# Side-chain swaps in a nanobody against a ProQ/FinO domain protein

The target was a ProQ/FinO domain-containing protein from Candidatus Hamiltonella defensa: MKNESQFNRIKSVLTFLSQKFPRCFVLQGKVRPLKIGIFQDLTERLQGEKLTKTQLRSAVRFYTLGWRYLFSMKSGAKRIDLEGFSCETVEEQHEKHAQKQLSDANIRRQKRKNDAQMNKKSQAIVNRDQLG

The starting binder was a 119-residue nanobody: QVQLVESGGGLVQAGGSLRLSCTASGRTSSIYEMAWFRQAPGKEREFLATVDFRLGFTYYMDSVKGRFTISRDKGKNTVYLQMDSLKPEDTAVYYCTAQVLRRSLTTYWGQGTQVTVSS

Computed backbone of the complex, before any changes:
Amino acid sequence: MKNESQFNRIKSVLTFLSQKFPRCFVLQGKVRPLKIGIFQDLTERLQGEKLTKTQLRSAVRFYTLGWRYLFSMKSGAKRIDLEGFSCETVEEQHEKHAQKQLSDANIRRQKRKNDAQMNKKSQAIVNRDQLG
Amino acid sequence: QVQLVESGGGLVQAGGSLRLSCTASGRTSSIYEMAWFRQAPGKEREFLATVDFRLGFTYYMDSVKGRFTISRDKGKNTVYLQMDSLKPEDTAVYYCTAQVLRRSLTTYWGQGTQVTVSS
């Protein structure tokens, strides 16, 4: 119930943003990386709206965590402002971060499993050496 | 927790079609987005297509646009990948994935289903 209500709120805000800034926030099709500092631009442009900073932050955060956005984060791709104009570019570190997030659930689970086995193996070797 | 079960993989001749299904179970009321990826032997996992689960908006990679169609059935918590005009290079394990809204987005992956396209 709480998660469903939060989910509806986030989707409502994203729908509103796509209507207000249609060249920036895209619901259908390809999305483009956002300007660094886009959140500050939003708060300035939406001062008269009935949206809290927390609602805006959550909406932008979840927009940038979706697969469409993460895949758009390619080194050299242009970031866009609220009007859809290109500004800065995506840098290699941002691309690497996005690619890690795209794979993290599978890798995170497998890495924890491998790390646990490695720790057990390392501990067994140490114990044998101390006893030997 | 969300569990994803893929089905519909198999062997098909080039030019043929397959329809993959993936059903989510568990705490599925807050599914944000579902997607299909694939991984061929020796290659990195490749994103193919995604659908906004509530609103139905889609996105496709150029490599599959026009040949693959992603769709969903909210009532069944199921996403589909219709694959037409299949080529040998489409041979891969196909993975279903879901992002579920909790405090943050949590990503779940299915076990994968093999698709083999013969010449």
């Amino acid at each position: 119930m709480k998660n469903e209500s939060q989910f509806n709120r986030i989707k409502s805000v994203l729908t509103f943003l796509s209507q207000k800034f249609p060249r920036c926030f895209v619901l259908q099709g390809k999305v483009r990386p956002l300007k660094i500092g886009i959140f500050q631009d939003l708060t300035e442009r939406l001062q008269g709206e009935k949206l809290t900073k927390t609602q805006l932050r959550s909406a932008v955060r979840f927009y940038t965590l979706g697969w469409r956005y993460l895949f758009s984060m390619k080194s050299g791709a242009k970031r866009i402002d609220l009007e859809g104009f290109s500004c800065e570019t995506v840098e290699e570190q941002h691309e690497k971060h996005a690619q890690k997030q795209l794979s993290d659930a599978n890798i995170r689970r497998q890495k924890r499993k491998n790390d646990a086995q490695m720790n057990k193996k390392s501990q067994a070797i140490v114990n044998r050496d101390q006893l030997g | 927790q969300v569990q994803l079960v893929e089905s519909g993989g198999g062997l098909v001749q080039a030019g043929g079609s397959l329809r993959l299904s993936c059903t989510a179970s568990g705490r599925t009321s807050s599914i944000y987005e579902m997607a299909w990826f694939r991984q061929a032997p020796g290659k990195e996992r490749e994103f193919l297509a995604t659908v906004d689960f509530r609103l139905g908006f889609t996105y496709y990679m150029d490599s599959v646009k026009g040949r693959f169609t992603i769709s969903r059935d909210k009532g069944k918590n199921t996403v589909y990948l219709q694959m037409d005009s299949l080529k040998p290079e489409d041979t891969a394990v196909y993975y279903c994935t879901a992002q579920v809204l909790r405090r943050s987005l949590t990503t779940y992956w299915g076990q994968g289903t093999q698709v083999t396209v013969s010449s």

The nanobody lay across the target's helical residues Phe7, Lys11, Phe62, Leu65 and Trp67, and reached the loop from Leu27 to Lys30. All structures and outcomes here are model predictions, and experiments might show otherwise.

Numbering is sequential along each chain, not by an antibody scheme. Swaps are always in the binder, and the residues they touch are the target's. Each mutant was made from, and compared with, the parent sequence, meaning the best design up to that point.

1. Q99R changed a CDR3 glutamine that hydrogen-bonded to the backbone of Leu65 and packed on Trp67. The mutant ranked about level and was not kept. Although the pose shifted, arginine made the same contacts, so its charge apparently added little.

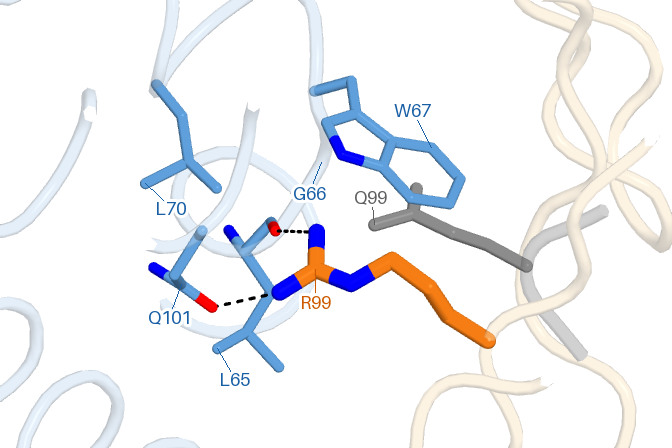
Q99R beside target Leu65, Gly66 and Trp67, with the old side chain gray, the new one orange and target residues blue. Each close-up shows one of several predicted models, with close polar atoms joined by dashes; the text goes by what most predictions agree on, which may be fewer bonds.

2. Q99R was combined with L55F and F57Y in CDR2, where Leu55 only grazed Thr15 and Phe57 lay against Leu27 and Gln28. This mutant ranked higher and became the parent sequence. In a shifted pose, Phe55 packed on Phe7, Ile10, Lys11 and Phe62, while the other two positions kept their partners. The added nonpolar contact was a plausible cause, though neither CDR2 swap was tested alone.

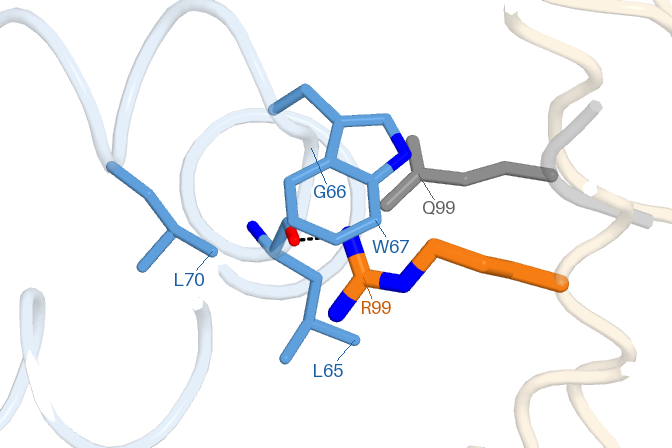
Q99R near target Leu65, Gly66, Trp67 and Leu70.

3. Y57V, T58D and L101F replaced the tyrosine on Leu27 and Gln28, a threonine hydrogen-bonded to Gln28 and Gly29, and a CDR3 leucine touching Lys2 and Leu65. Together they were predicted to weaken binding greatly. Phe101 reached Gln6, Phe7, Ile10 and Phe62, but Val57 held only Gln28 and Asp58 had no lasting contact. Loosening the hold on the loop may have outweighed the new packing.

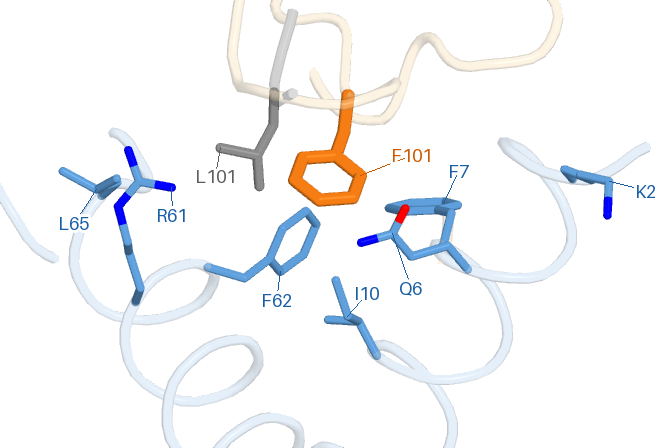
L101F among target Gln6, Phe7, Ile10, Phe62 and Leu65.

4. Y32I and A35L in CDR1 came with Y57L. Tyr32 had packed on Phe62, Leu65 and Gly66 and hydrogen-bonded to the backbones of Phe62 and Gly66; Ala35 brushed Trp67, and Tyr57 lay on the loop. The mutant ranked far lower. Ile32 touched Phe7 and Phe62 without hydrogen bonds, Leu35 pressed on Trp67, and Leu57 kept its loop contacts. Losing Tyr32 or crowding Trp67 could each have contributed.

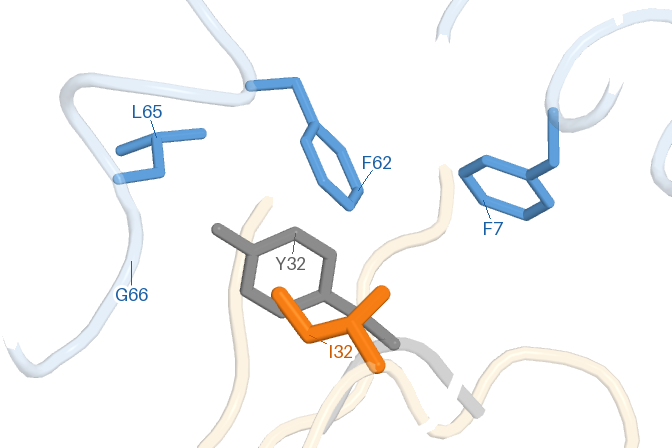
Y32I beside target Phe7, Phe62, Leu65 and Gly66.

5. R54L replaced a CDR2 arginine that formed a salt bridge with Glu4 and packed on Phe7. The swap was predicted to strengthen binding and was carried forward. Leu54 settled against Phe7, Ile10, Lys11 and Phe62, with a backbone hydrogen bond to Lys11, and the binder's Phe55 moved onto Leu14. Covering this greasy patch was probably worth more than the salt bridge.

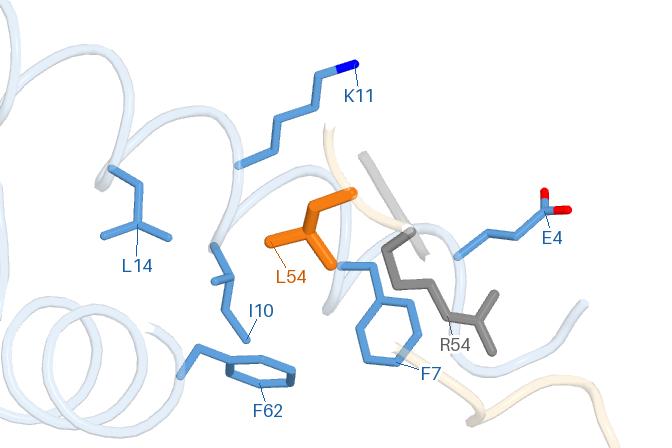
R54L with target Glu4, Phe7, Ile10, Lys11 and Phe62.

6. Y32E altered the tyrosine that now rested on Phe7 and Phe62. The mutant fell far below the parent sequence. Glutamate touched the same two rings, which suggested a chemical mismatch: a carboxylate gives up water there without gaining a countercharge.

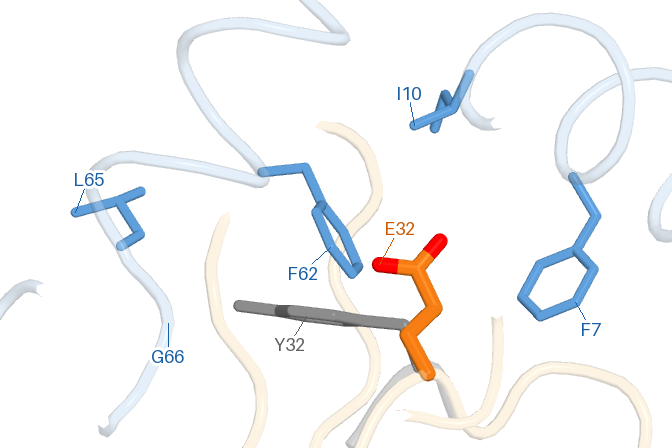
Y32E against target Phe7 and Phe62.

7. L105F enlarged a CDR3 leucine that packed on Leu65. The ranking hardly moved, and the swap was not kept. Phe105 added contacts with Arg61 and Phe62, so the position seemed to have room for bulk without rewarding it.

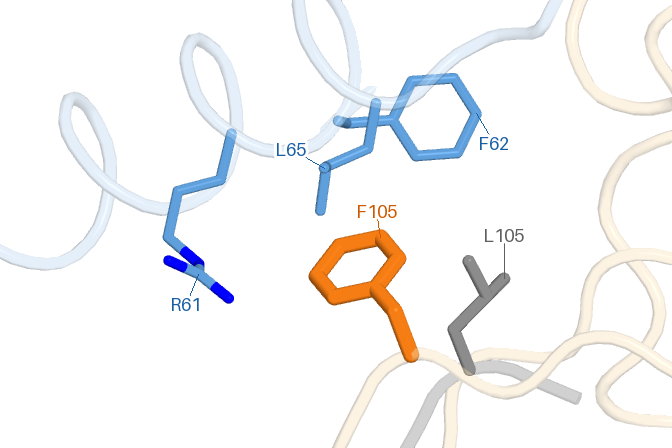
L105F near target Arg61, Phe62 and Leu65.

8. F55D replaced the ring lying on Lys11, Leu14 and Leu27. This mutant ranked far lower, and its pose was too uncertain for contacts to be assigned. A short, charged side chain was probably a poor cover for the two leucines, even with a lysine nearby.

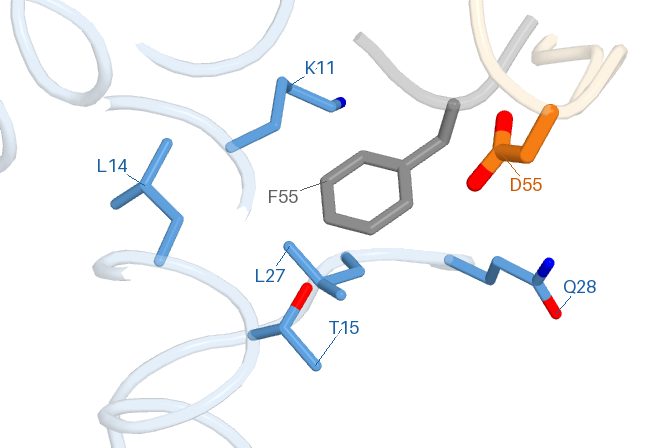
F55D with target Lys11, Leu14 and Leu27.

9. L54G removed the side chain packed on Phe7, Ile10, Lys11 and Phe62. A large weakening of binding was predicted. Gly54 scarcely reached Lys11 and Phe62, and the binder's Tyr32 regained its hydrogen bonds without making up the loss. Glycine presumably left the patch unfilled and may have loosened CDR2.

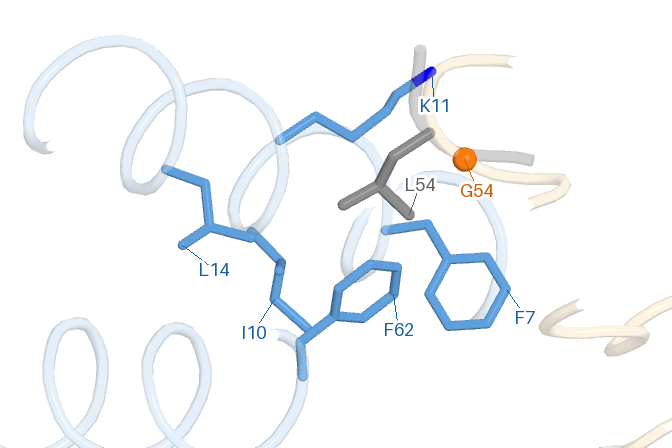
L54G beside target Phe7, Ile10, Lys11 and Phe62.

10. Y32E, at the Phe7 and Phe62 contact, was joined by F53M and R102V at positions with no persistent partner. The mutant ranked much lower. Glu32 again met both rings, while Met53 and Val102 stayed unengaged. Y32E alone had caused a large drop and could account for this one.

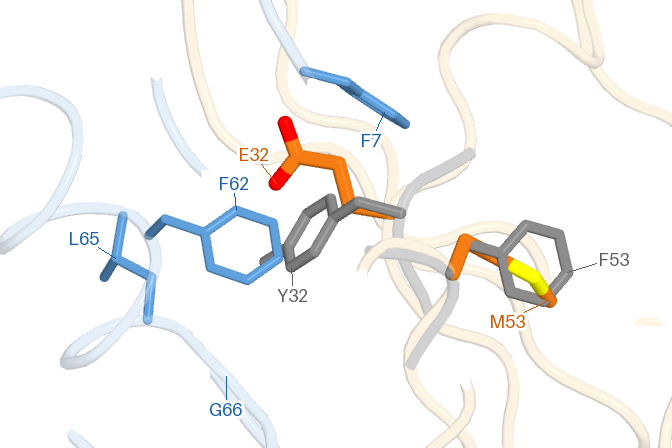
Y32E and F53M, shown with target Phe7, Phe62, Leu65 and Gly66.

11. R27L changed a CDR1 arginine that made no regular contact with the target. It ranked lower than the parent sequence. The leucine found no partner either, and the small changes elsewhere did not explain the result.

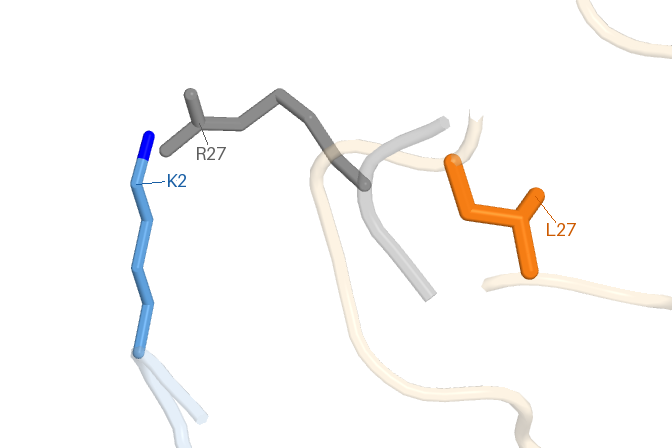
R27L, shown with target Lys2.

12. S30L, Y59R and R103Y replaced a CDR1 serine hydrogen-bonded to Asn3, a CDR2 tyrosine on Gly29, Lys30 and Arg68, and a CDR3 arginine skimming Arg61. The combination was predicted to weaken binding sharply. Leu30 packed on Asn3 without the hydrogen bond, and Tyr103 stayed peripheral. Arg59 touched Lys30, Arg68 and Phe71, making repulsion between positive charges one possible cause.

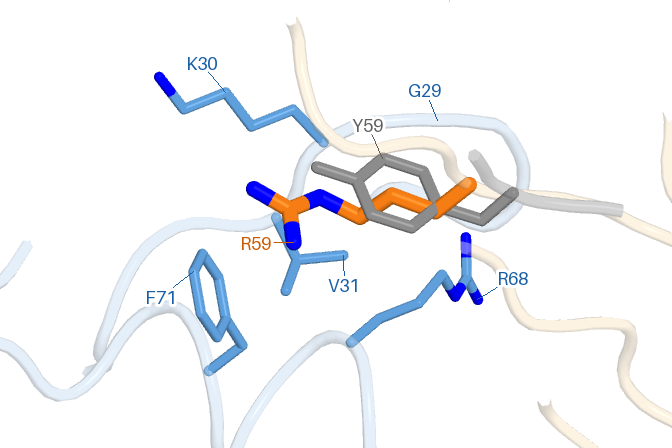
Y59R near target Gly29, Lys30, Arg68 and Phe71.

13. S30V, Y32I and R99V altered the serine on Asn3, the tyrosine on Phe7 and Phe62, and the arginine on Leu65 and Trp67. The mutant ranked lower. Val30 packed on Asn3, Glu4 and Phe7, Ile32 touched both rings, and Val99 kept only Trp67. These short, branched side chains may have fitted less well, but their effects could not be separated.

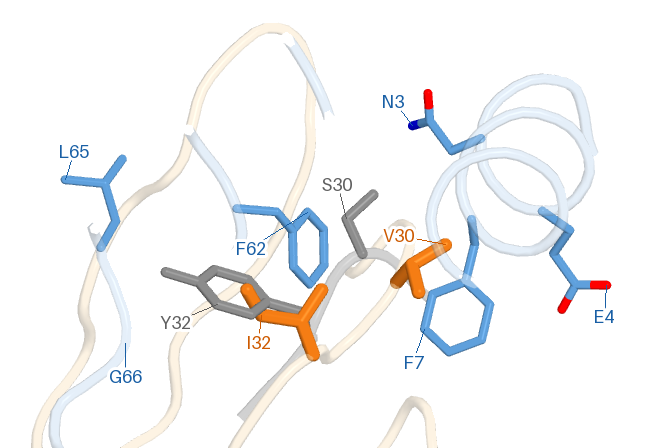
Y32I and S30V with target Asn3, Glu4, Phe7 and Phe62.

14. S29D, Y59F and L105M changed a CDR1 serine grazing Met1, Asn3 and Phe7, the tyrosine on Gly29, Lys30 and Arg68, and the leucine on Leu65. The result was essentially a tie, and the parent sequence stood. Asp29 remained marginal, while Phe59 and Met105 kept their contacts, suggesting that the hydroxyl at 59 was dispensable.

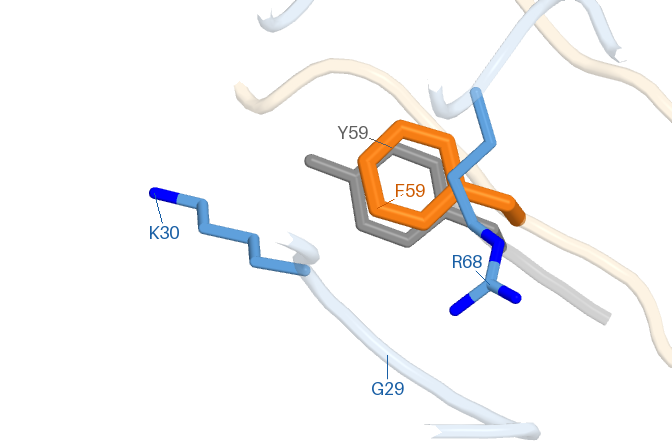
Y59F against target Gly29, Lys30 and Arg68.

15. S30L, E33V and R99S replaced the serine on Asn3 and two neighbors of Trp67. Glu33, in CDR1, had packed on Gly66 and Trp67 and hydrogen-bonded to the Trp67 backbone; Arg99 had bonded to the Leu65 backbone. This mutant ranked far lower. Leu30 touched Asn3, but Val33 and Ser99 hardly reached Trp67, and the binder's Thr97 lost it too. Uncovering the tryptophan was the likeliest explanation.

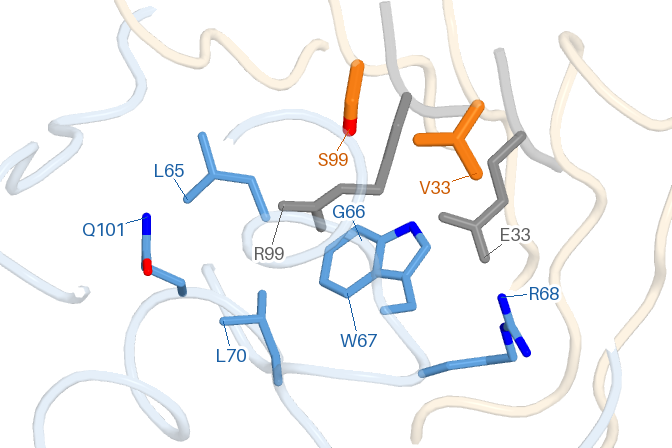
E33V and R99S around target Leu65, Gly66 and Trp67.

16. S30G, R99K and L105P changed the serine on Asn3, the arginine on Leu65 and Trp67, and the leucine on Leu65. They were predicted to strengthen binding, and all three entered the parent sequence. Gly30 only brushed Asn3 and Phe7, Lys99 packed on Gly66 and Trp67 without the hydrogen bond, and Pro105 stayed on Leu65. The binder's Leu101 gained Phe7. The contacts offered no clear cause, though glycine and proline may have favored suitable loop shapes.

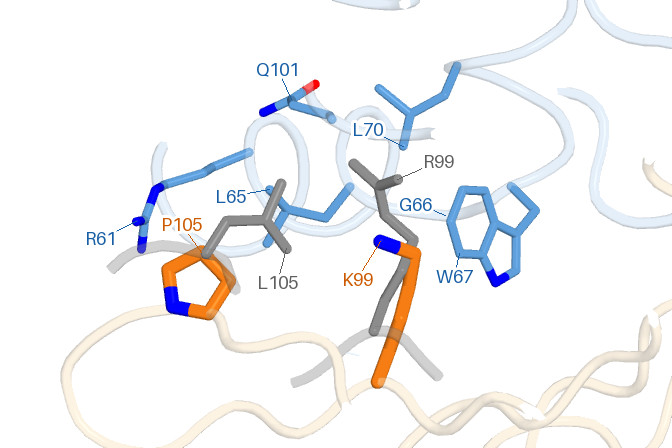
R99K and L105P beside target Leu65, Gly66 and Trp67.

17. L54F, R102Q and T107A replaced the leucine on Phe7, Ile10, Lys11 and Phe62, an arginine grazing Asn3 and Gln6, and a CDR3 threonine on Trp67. The mutant ranked lower. In a shifted pose, Phe54 exchanged Phe62 for Leu14, Gln102 lost touch, and Ala107 still met Trp67. The ring may have been too bulky, although either other swap could have been responsible.

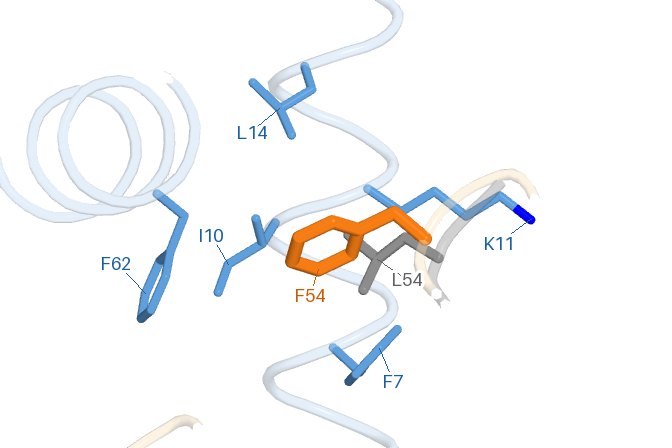
L54F among target Phe7, Ile10, Lys11, Leu14 and Phe62.

Mutant 16 was the best overall, ranking far higher than the start, with a confidently predicted interface. It carried S30G, R54L, L55F, F57Y, Q99K and L105P.

Its sequence was: QVQLVESGGGLVQAGGSLRLSCTASGRTSGIYEMAWFRQAPGKEREFLATVDFLFGYTYYMDSVKGRFTISRDKGKNTVYLQMDSLKPEDTAVYYCTAKVLRRSPTTYWGQGTQVTVSS

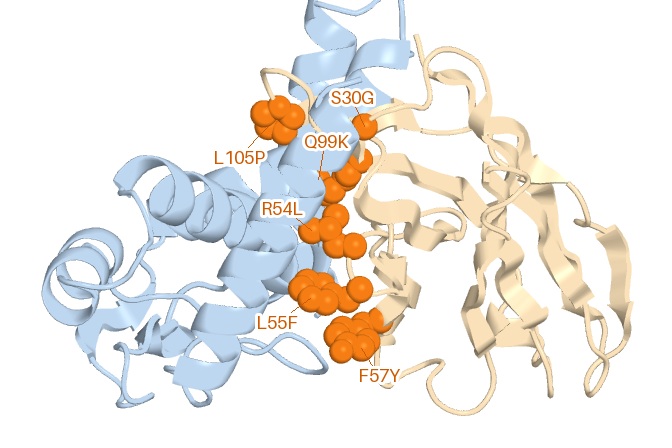
The final complex, with the target pale blue, the binder pale orange and side chains that differ from the start as orange spheres.

The predictions favored nonpolar cover for the target's Phe7, Ile10, Lys11, Leu14 and Phe62, supplied by leucine at binder position 54, an aromatic ring at 55, tyrosine at 32 and leucine at 101. They also favored keeping the target's Trp67 enclosed, with Glu33 bonding to its backbone and a long side chain at 99, supported by the binder's Ala35, Phe37, Phe47, Thr97, Thr107 and Trp109. Aromatic residues at 57 and 59 suited the target's Leu27 to Lys30 loop, while 105 tolerated several nonpolar side chains.

The clearest things to avoid were acidic residues at 32 or 55 and glycine at 54, with a smaller, unexplained penalty for R27L. Less certainly, because they came with other swaps, the predictions disfavored arginine at 59, short side chains at 33 and 99, and Y57V with T58D.